# Edits to a minibinder against Cas2

The target is the CRISPR-associated endoribonuclease Cas2, which works with Cas1 to add new spacers to CRISPR arrays. The site is formed mostly by β-strands, with aliphatic and aromatic side chains lying alongside a few charged ones.

Target sequence: MYAIIVYDVGVERIDAVRHILKKYLTWIQNSAFEGEITTGKLEEVRILIANVIDKEKDSVVVYSINNPAWIEKKTWGRDKGTTDNVL

Starting binder, 64 residues: SPIERRIQRVKRRISRFLRQGKITPRQARVLRAMASVAENADPGKDEATKRTLKAIEEVLDAAA

Co-folded model of the target and the binder:
């Protein structure tokens, strides 16, 4: 699958999040990584990220395209908006 | 630039496909978010931008 991960994480935790993401994905802009990733590897990323974020303060949004052309948006941590719930 | 023109073409295709009912409003919102990430890529990230655009284009091509 192809994924984009966009994060809004407290400054104390941002380096840990970046360190995890760069093992699997490529940095494209401030607070975003992209690339091809397997479902299994994305689950590994989810588990690692869950261990380092503050679920009450931090937000990690995952946009993915699956084969065939299945588009998903998932938020790990705090849901920051009602538009995220329209999916 | 060619990349900037490609980004604008993708945005127009998303809007056209939404009007034609080829993609849902939910799909259009996700594709536009991905296009925005590509549009705001840091300098020197052309290969990452191209991968993002290719992924969007593949979805649109499959919906055509």
């Amino acid at each position: 699958m192809y994924a984009i991960i966009v994060y809004d994480v407290g400054v104390e935790r941002i380096d840990a999040v970046r360190h995890i993401l760069k093992k699997y994905l490529t940095w494209i802009q401030n607070s975003a990584f992209e690339g091809e990733i397997t479902t299994g590897k994305l689950e590994e990323v989810r588990i690692l990220i869950a261990n380092v974020i503050d679920k009450e303060k931090d937000s990690v949004v995952v946009y993915s395209i699956n084969n065939p052309a299945w588009i998903e948006k998932k938020t790990w941590g705090r849901d920051k908006g009602t538009t995220d719930n329209v999916l | 630039s060619p990349i900037e023109r490609r980004i604008q073409r993708v945005k127009r295709r998303i809007s056209r496909f939404l009007r034609q009912g080829k993609i849902t409003p939910r799909q259009a919102r996700v594709l536009r978010a991905m296009a925005s990430v590509a549009e705001n890529a840091d300098p020197g990230k052309d290969e990452a931008t191209k991968r993002t655009l290719k992924a969007i284009e593949e979805v649109l091509d499959a919906a055509a």

Helices 2 and 3 of the binder cover the target's Tyr2, Ile4, Ile28, Tyr63, Ile65 and Ile71, while the loop between them hydrogen-bonds to the target's backbone at Trp27 and Ile28. All structures and binding effects described here are computed, not measured. Each mutant is made from and compared with the template, the best design up to that point.

## R29Y

R29Y is predicted to weaken binding greatly. The binder's Arg29, on helix 2, has no lasting contact with the target, yet the tyrosine mutant cannot be placed on Cas2 with confidence. The contacts do not explain this loss.

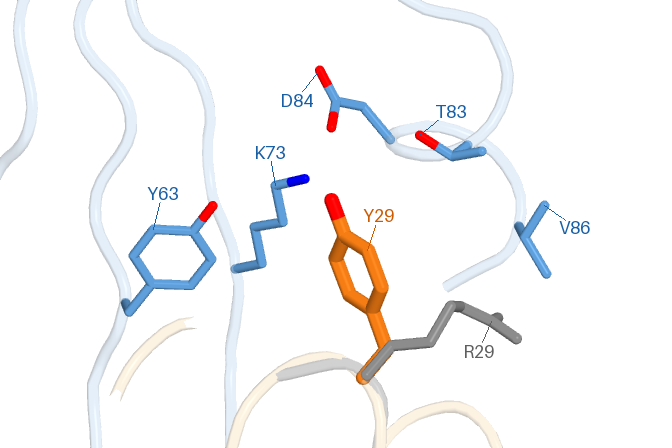
R29Y overlaid on the template's pose, with the old side chain in gray, the new one in orange, and target residues including Tyr63, Lys73 and Asp84 in blue. In every panel, a dashed line is a polar contact in that particular model; the text goes by what most predictions agree on, which may be fewer bonds.

## A33Y and N40S

With A33Y and N40S together, predicted binding is reduced. On helix 2, the binder's Ala33 rests against the target's Tyr63, and tyrosine extends that contact to Val6 and Val86. Binder residue 40 only grazes the target's Gln29 in either form. Among other shifts, the binder's Met34 loses the target's Tyr63, so the new ring may disturb its neighbor's packing, though neither edit is tested alone.

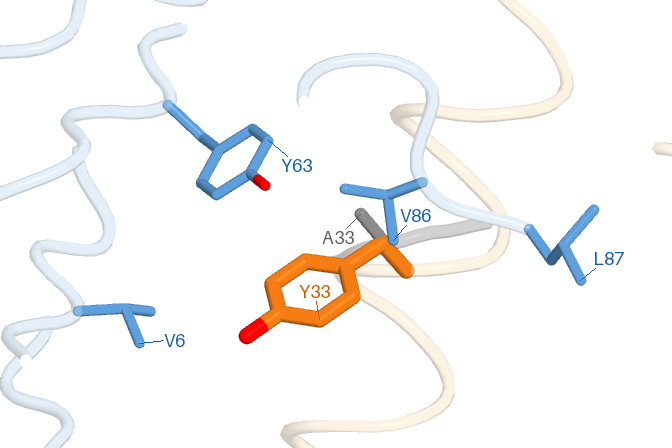
A33Y with the target's Val6, Tyr63, Val86 and Leu87.

## A33V

A33V gives a large predicted loss. Where alanine sits against the target's Tyr63, valine leaves no reliable model of the complex. A side chain that branches at its β-carbon may fit poorly here, and such residues are also less favorable in helices than alanine.

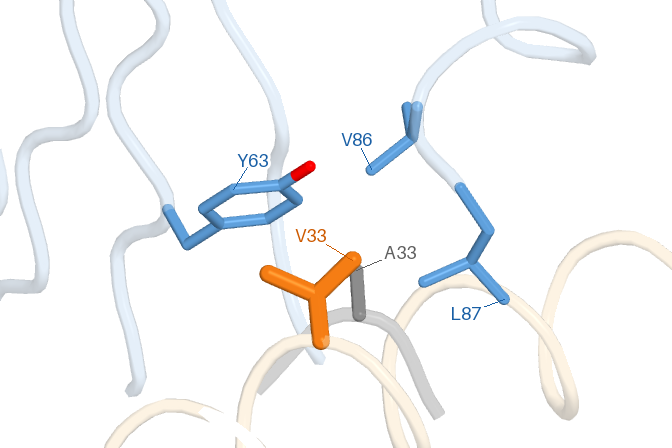
A33V beside the target's Tyr63, Val86 and Leu87.

## T52V

T52V is predicted to strengthen binding greatly. The binder's Thr52, on helix 3, touches and hydrogen-bonds to the target's Tyr2. Valine keeps only the backbone hydrogen bond to Tyr2 and packs instead against the target's Ile4 and Glu34. Elsewhere, the binder's Met34 loses contact with that tyrosine, and its Asp42 shifts from the target's Gln29 to Trp27.

Valine has nearly the shape of threonine, with a methyl in place of the hydroxyl. The likely lesson is that this largely nonpolar patch rewards hydrophobic packing more than a side-chain hydrogen bond. The mutant becomes the template.

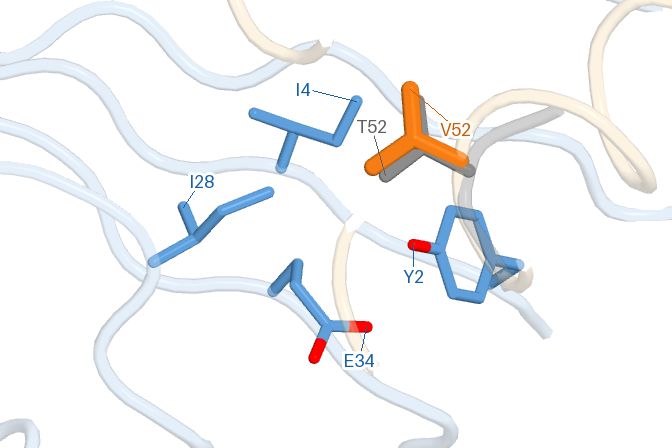
T52V among the target's Tyr2, Ile4, Ile28 and Glu34.

## R51T and A62Y

Pairing R51T with A62Y sharply reduces predicted binding. On helix 3 of the template, Arg51 lies against the target's Tyr2 and forms a salt bridge with its Glu34, while Ala62 touches the target's Pro68. The mutant has no dependable bound arrangement. Losing the salt bridge is a plausible cause, but the bulky tyrosine could contribute.

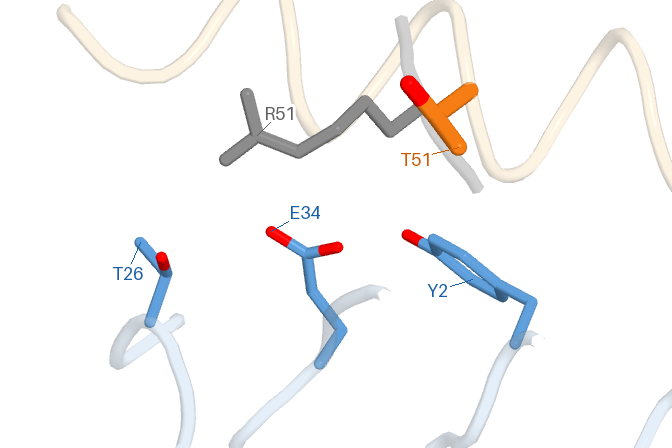
R51T with the target's Tyr2, Thr26 and Glu34.

## A62L

A62L brings a predicted loss. Near the end of helix 3, alanine touches the target's Pro68, whereas leucine meets the adjacent Ala69. The binder's Met34 also loses the target's Tyr63, which suggests that the longer side chain changes how the binder sits.

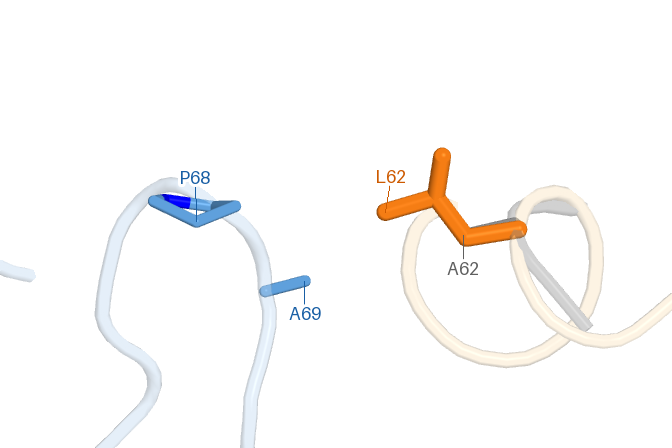
A62L next to the target's Pro68 and Ala69.

## R26E and V59A

Predicted binding is essentially unchanged by R26E with V59A. The binder's Arg26, on helix 2, forms a salt bridge with the target's Asp84, and glutamate finds no regular partner. On helix 3, the binder's Val59 touches the target's Ile65 and Ile71, while alanine reaches only Ile65.

The lost contacts may matter little, or may be offset as the binder's Met34 regains the target's Tyr2. Neither edit is carried forward.

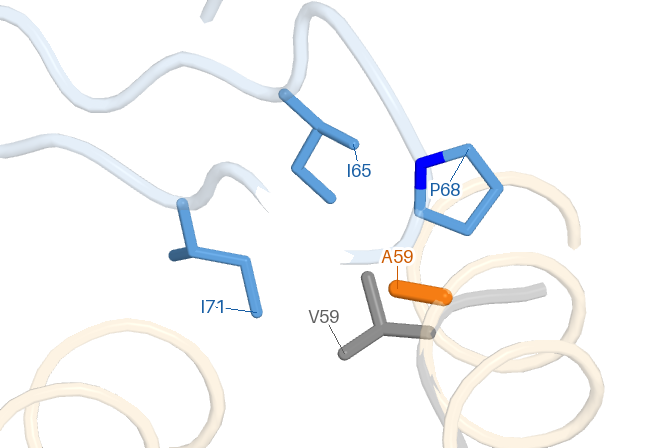
V59A with the target's Ile65, Pro68 and Ile71.

## A48V

A48V is predicted to weaken binding severely. The binder's Ala48, early in helix 3, nestles against the target's Ile28 and Glu34, and with valine there the binder has no well-defined placement. The space probably cannot take two more methyl groups.

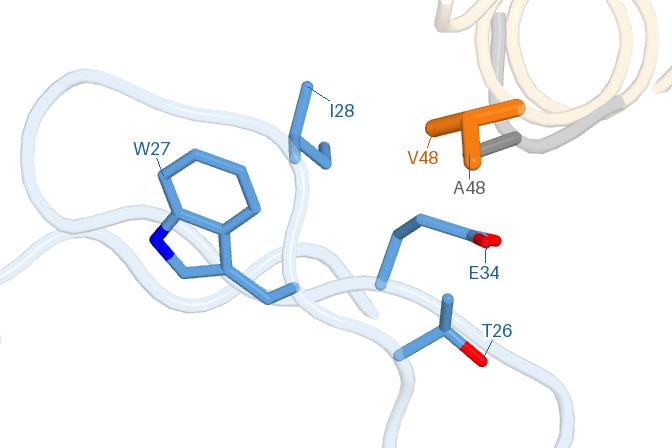
A48V facing the target's Thr26, Trp27, Ile28 and Glu34.

## V52I

V52I reduces predicted binding. Isoleucine retains valine's backbone hydrogen bond and its packing with the target's Ile4 and Glu34, and it adds packing with Tyr2 and Ile28. Touching more of the target need not mean fitting better: the extra carbon may crowd a space that valine already fills.

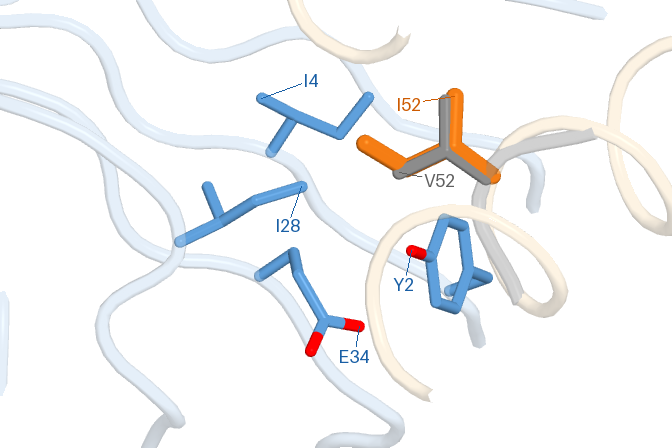
V52I among the target's Tyr2, Ile4, Ile28 and Glu34.

## K45N and R51P

Together, K45N and R51P cause a large predicted loss. The binder's loop residue Lys45 lies along the target's Trp27 and Ile28, and its Arg51 pairs with the target's Glu34. No trustworthy complex emerges for the mutant. Proline removes the charge and may distort helix 3, while the shorter asparagine may give up loop packing, but their effects cannot be separated.

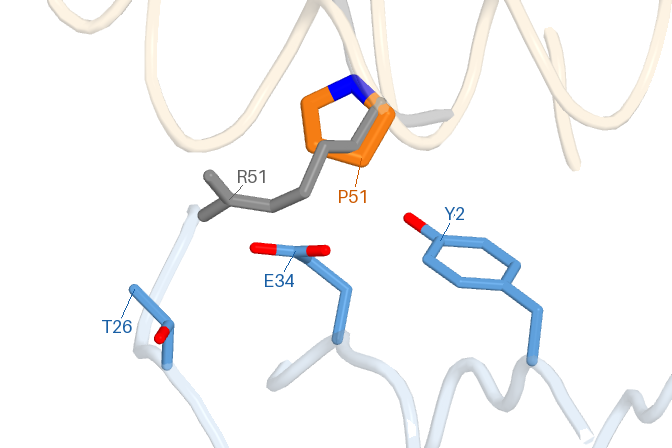
R51P overlaid on the template's pose, with the target's Tyr2, Thr26 and Glu34.

## A55P

With A55P, predicted binding is greatly reduced. The binder's Ala55 touches the target's Tyr2, and proline keeps that contact and adds Ile65. The binder's Arg51 gains a backbone hydrogen bond to the same tyrosine, while its Lys45 loses the target's Ile28. Proline has no amide hydrogen to donate, so strain in the middle of helix 3 may outweigh the added contacts.

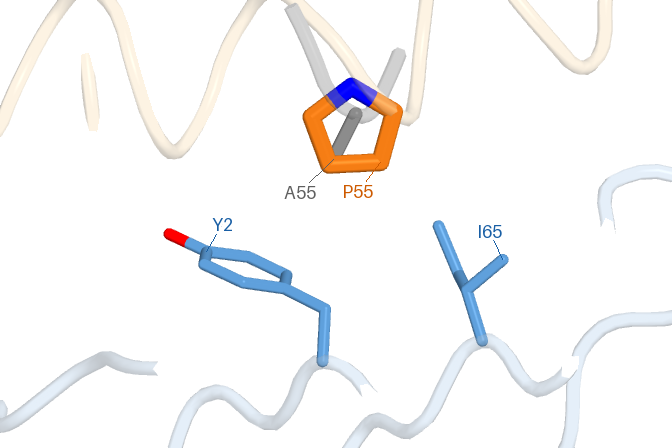
A55P with the target's Tyr2 and Ile65.

## A48K

A48K leads to a steep predicted loss. Alanine's close fit against the target's Ile28 and Glu34 gives way to an uncertain binding mode. Lysine could in principle pair with that glutamate, but there seems to be too little room for it.

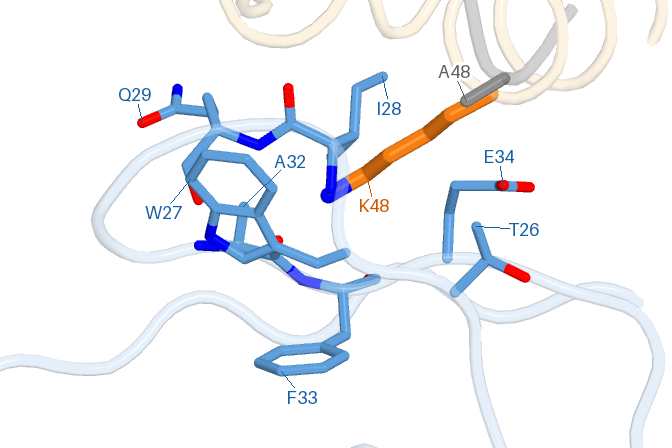
A48K superimposed on the template's pose, near target residues including Trp27, Ile28 and Glu34.

## R51S and A55I

Combining R51S and A55I is predicted to weaken binding greatly. Both original residues touch the target's Tyr2, and the arginine also supplies the salt bridge to its Glu34. The mutant cannot be positioned reliably. Serine cannot replace that charge pairing, although isoleucine may share the blame.

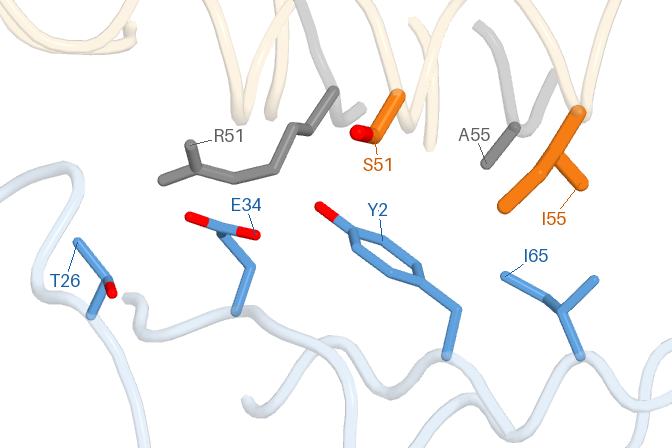
R51S and A55I with the target's Tyr2, Thr26, Glu34 and Ile65.

## A48R

A48R sharply reduces predicted binding. No convincing complex remains once arginine replaces the methyl group that meets the target's Ile28 and Glu34. Valine, lysine and arginine all fare badly here, which points to size more than charge as the obstacle.

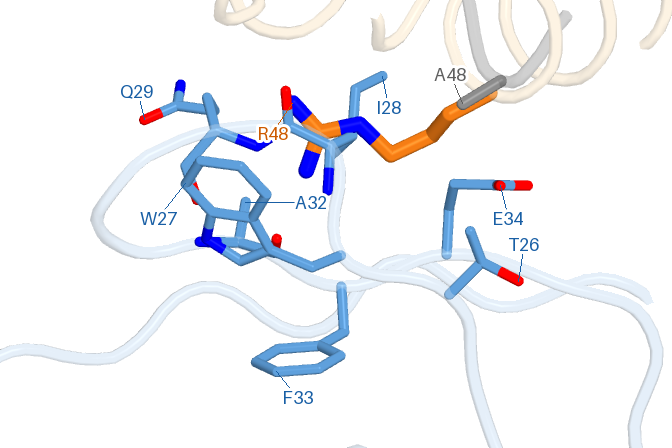
A48R overlaid on the template's pose, near target residues including Trp27, Ile28 and Glu34.

## V52Y

V52Y produces a large predicted loss. Valine fits against the target's Ile4 and Glu34, whereas the tyrosine mutant has no clear way of binding. Taken with the milder loss for isoleucine, this suggests a tight space that penalizes growth beyond valine.

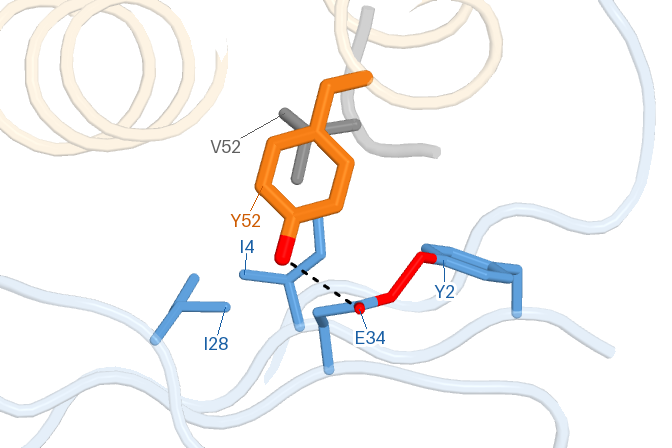
V52Y with the target's Tyr2, Ile4, Ile28 and Glu34.

## R51Q

R51Q alone is predicted to weaken binding severely. Glutamine is fairly long and polar, but it cannot reproduce arginine's salt bridge with the target's Glu34, and the modelled complex becomes unreliable. This single edit suggests that the binder's Arg51 matters in its own right, through its charge, its packing against the target's Tyr2, or both. Its removal could also account for the earlier paired losses involving this position.

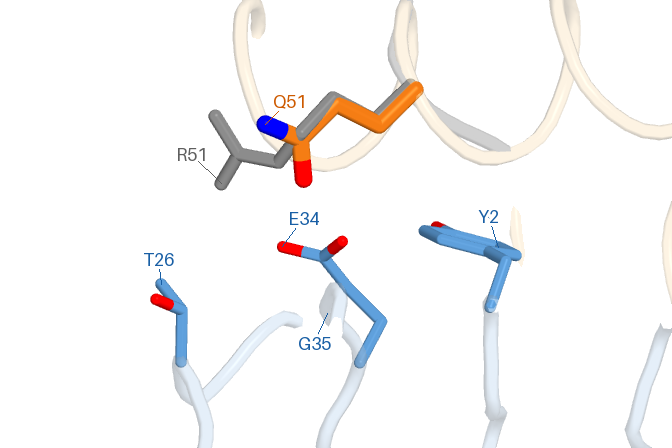
R51Q superimposed on the template's pose, with the target's Tyr2, Thr26, Glu34 and Gly35.

## A33P

A33P gives a predicted gain. Like alanine, proline rests against the target's Tyr63, and the binder's neighboring Met34 recovers contact with the target's Tyr2.

Proline is usually costly within a helix, but its compact ring often packs well on aromatic side chains. It may suit this spot, or adjust helix 2, in a way that valine and tyrosine do not. The template now carries A33P and T52V.

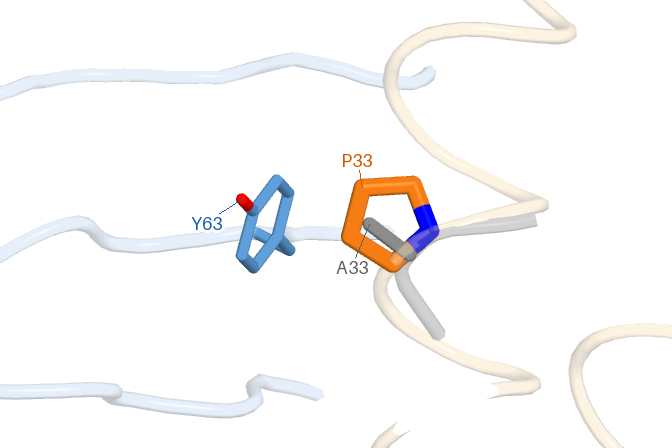
A33P beside the target's Tyr63.

## A55I

With A55I on its own, predicted binding is reduced. Isoleucine keeps alanine's contact with the target's Tyr2 and also reaches Ile65. However, the binder's Leu31, Met34 and Arg51 lose their packing with the target's Ile71, Tyr63 and Tyr2, respectively. Bulk close to the backbone may push both helices out of their preferred fit.

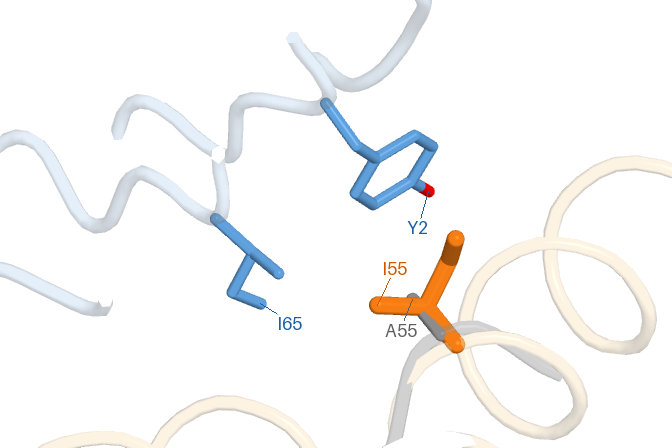
A55I with the target's Tyr2 and Ile65.

## V30I and A55F

V30I and A55F together improve predicted binding. On helix 2, the binder's Val30 touches the target's Tyr63, Ile71 and Glu72, and isoleucine trades Tyr63 for Lys73. At binder position 55, phenylalanine keeps the contact with the target's Tyr2 and extends to Glu36. The target's Pro68 now meets the binder's Val59 instead of Ala62.

Unlike proline and isoleucine at position 55, phenylalanine does not press on the target's Ile65, and its ring may be a good partner for Tyr2. Either edit or both could be responsible for the gain, and both are kept.

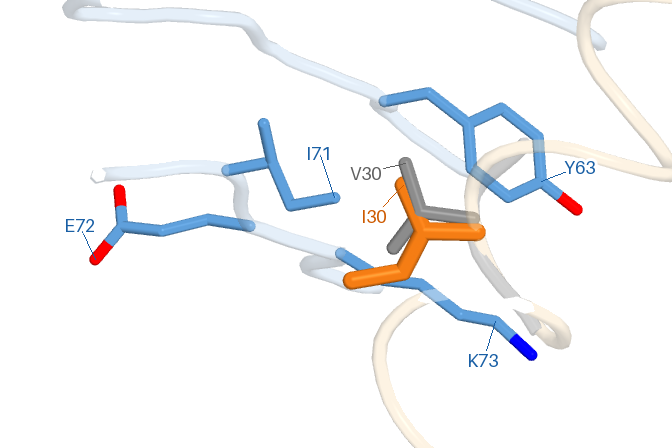
V30I with the target's Tyr63, Ile71, Glu72 and Lys73.

## The design with V30I, A33P, T52V and A55F

The best design overall carries these four edits, and its predicted binding is greatly improved over the start, with a confidently modelled interface.

Final sequence: SPIERRIQRVKRRISRFLRQGKITPRQARILRPMASVAENADPGKDEATKRVLKFIEEVLDAAA

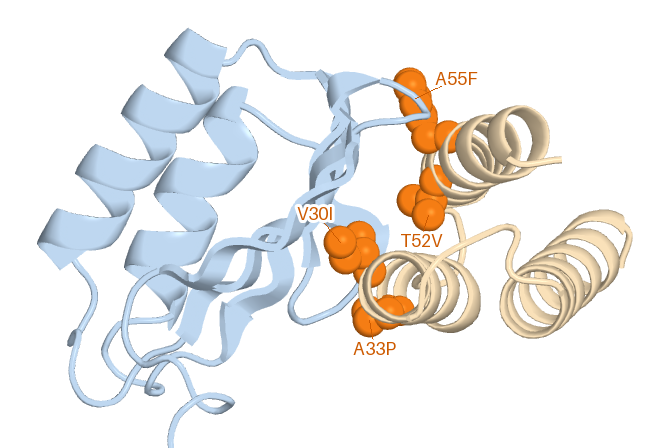
The whole final complex, with Cas2 in pale blue, the binder in pale orange and the side chains that differ from the start as orange spheres.

## What Cas2 wants from a binder

The predictions favor a closely fitted nonpolar face over the target's strands. The binder's Met34 and Val37 cover the patch around the target's Ile4, and its Ile30, Leu31 and Val59 gather around the target's Ile71. In the binder's loop, Asp42 and Lys45 hydrogen-bond to the target's backbone. These roles come from the modelled structure, as none is isolated by a single edit.

The clearest preferences lie on the binder's helix 3: a small alanine at 48, arginine at 51 to pair with the target's Glu34, and a compact hydrophobic valine at 52. On helix 2, proline is favored at 33, against the target's Tyr63. Isoleucine at 30 and phenylalanine at 55 are favored as a pair.

The predictions argue against enlarging binder positions 48 and 62, going beyond valine or returning to threonine at 52, and replacing Arg51. They also disfavor tyrosine at 29, valine at 33, and proline or isoleucine at 55. Several mutants reach more target residues at the edited position yet are predicted to bind less well, so added bulk should be judged by its effect on the whole interface.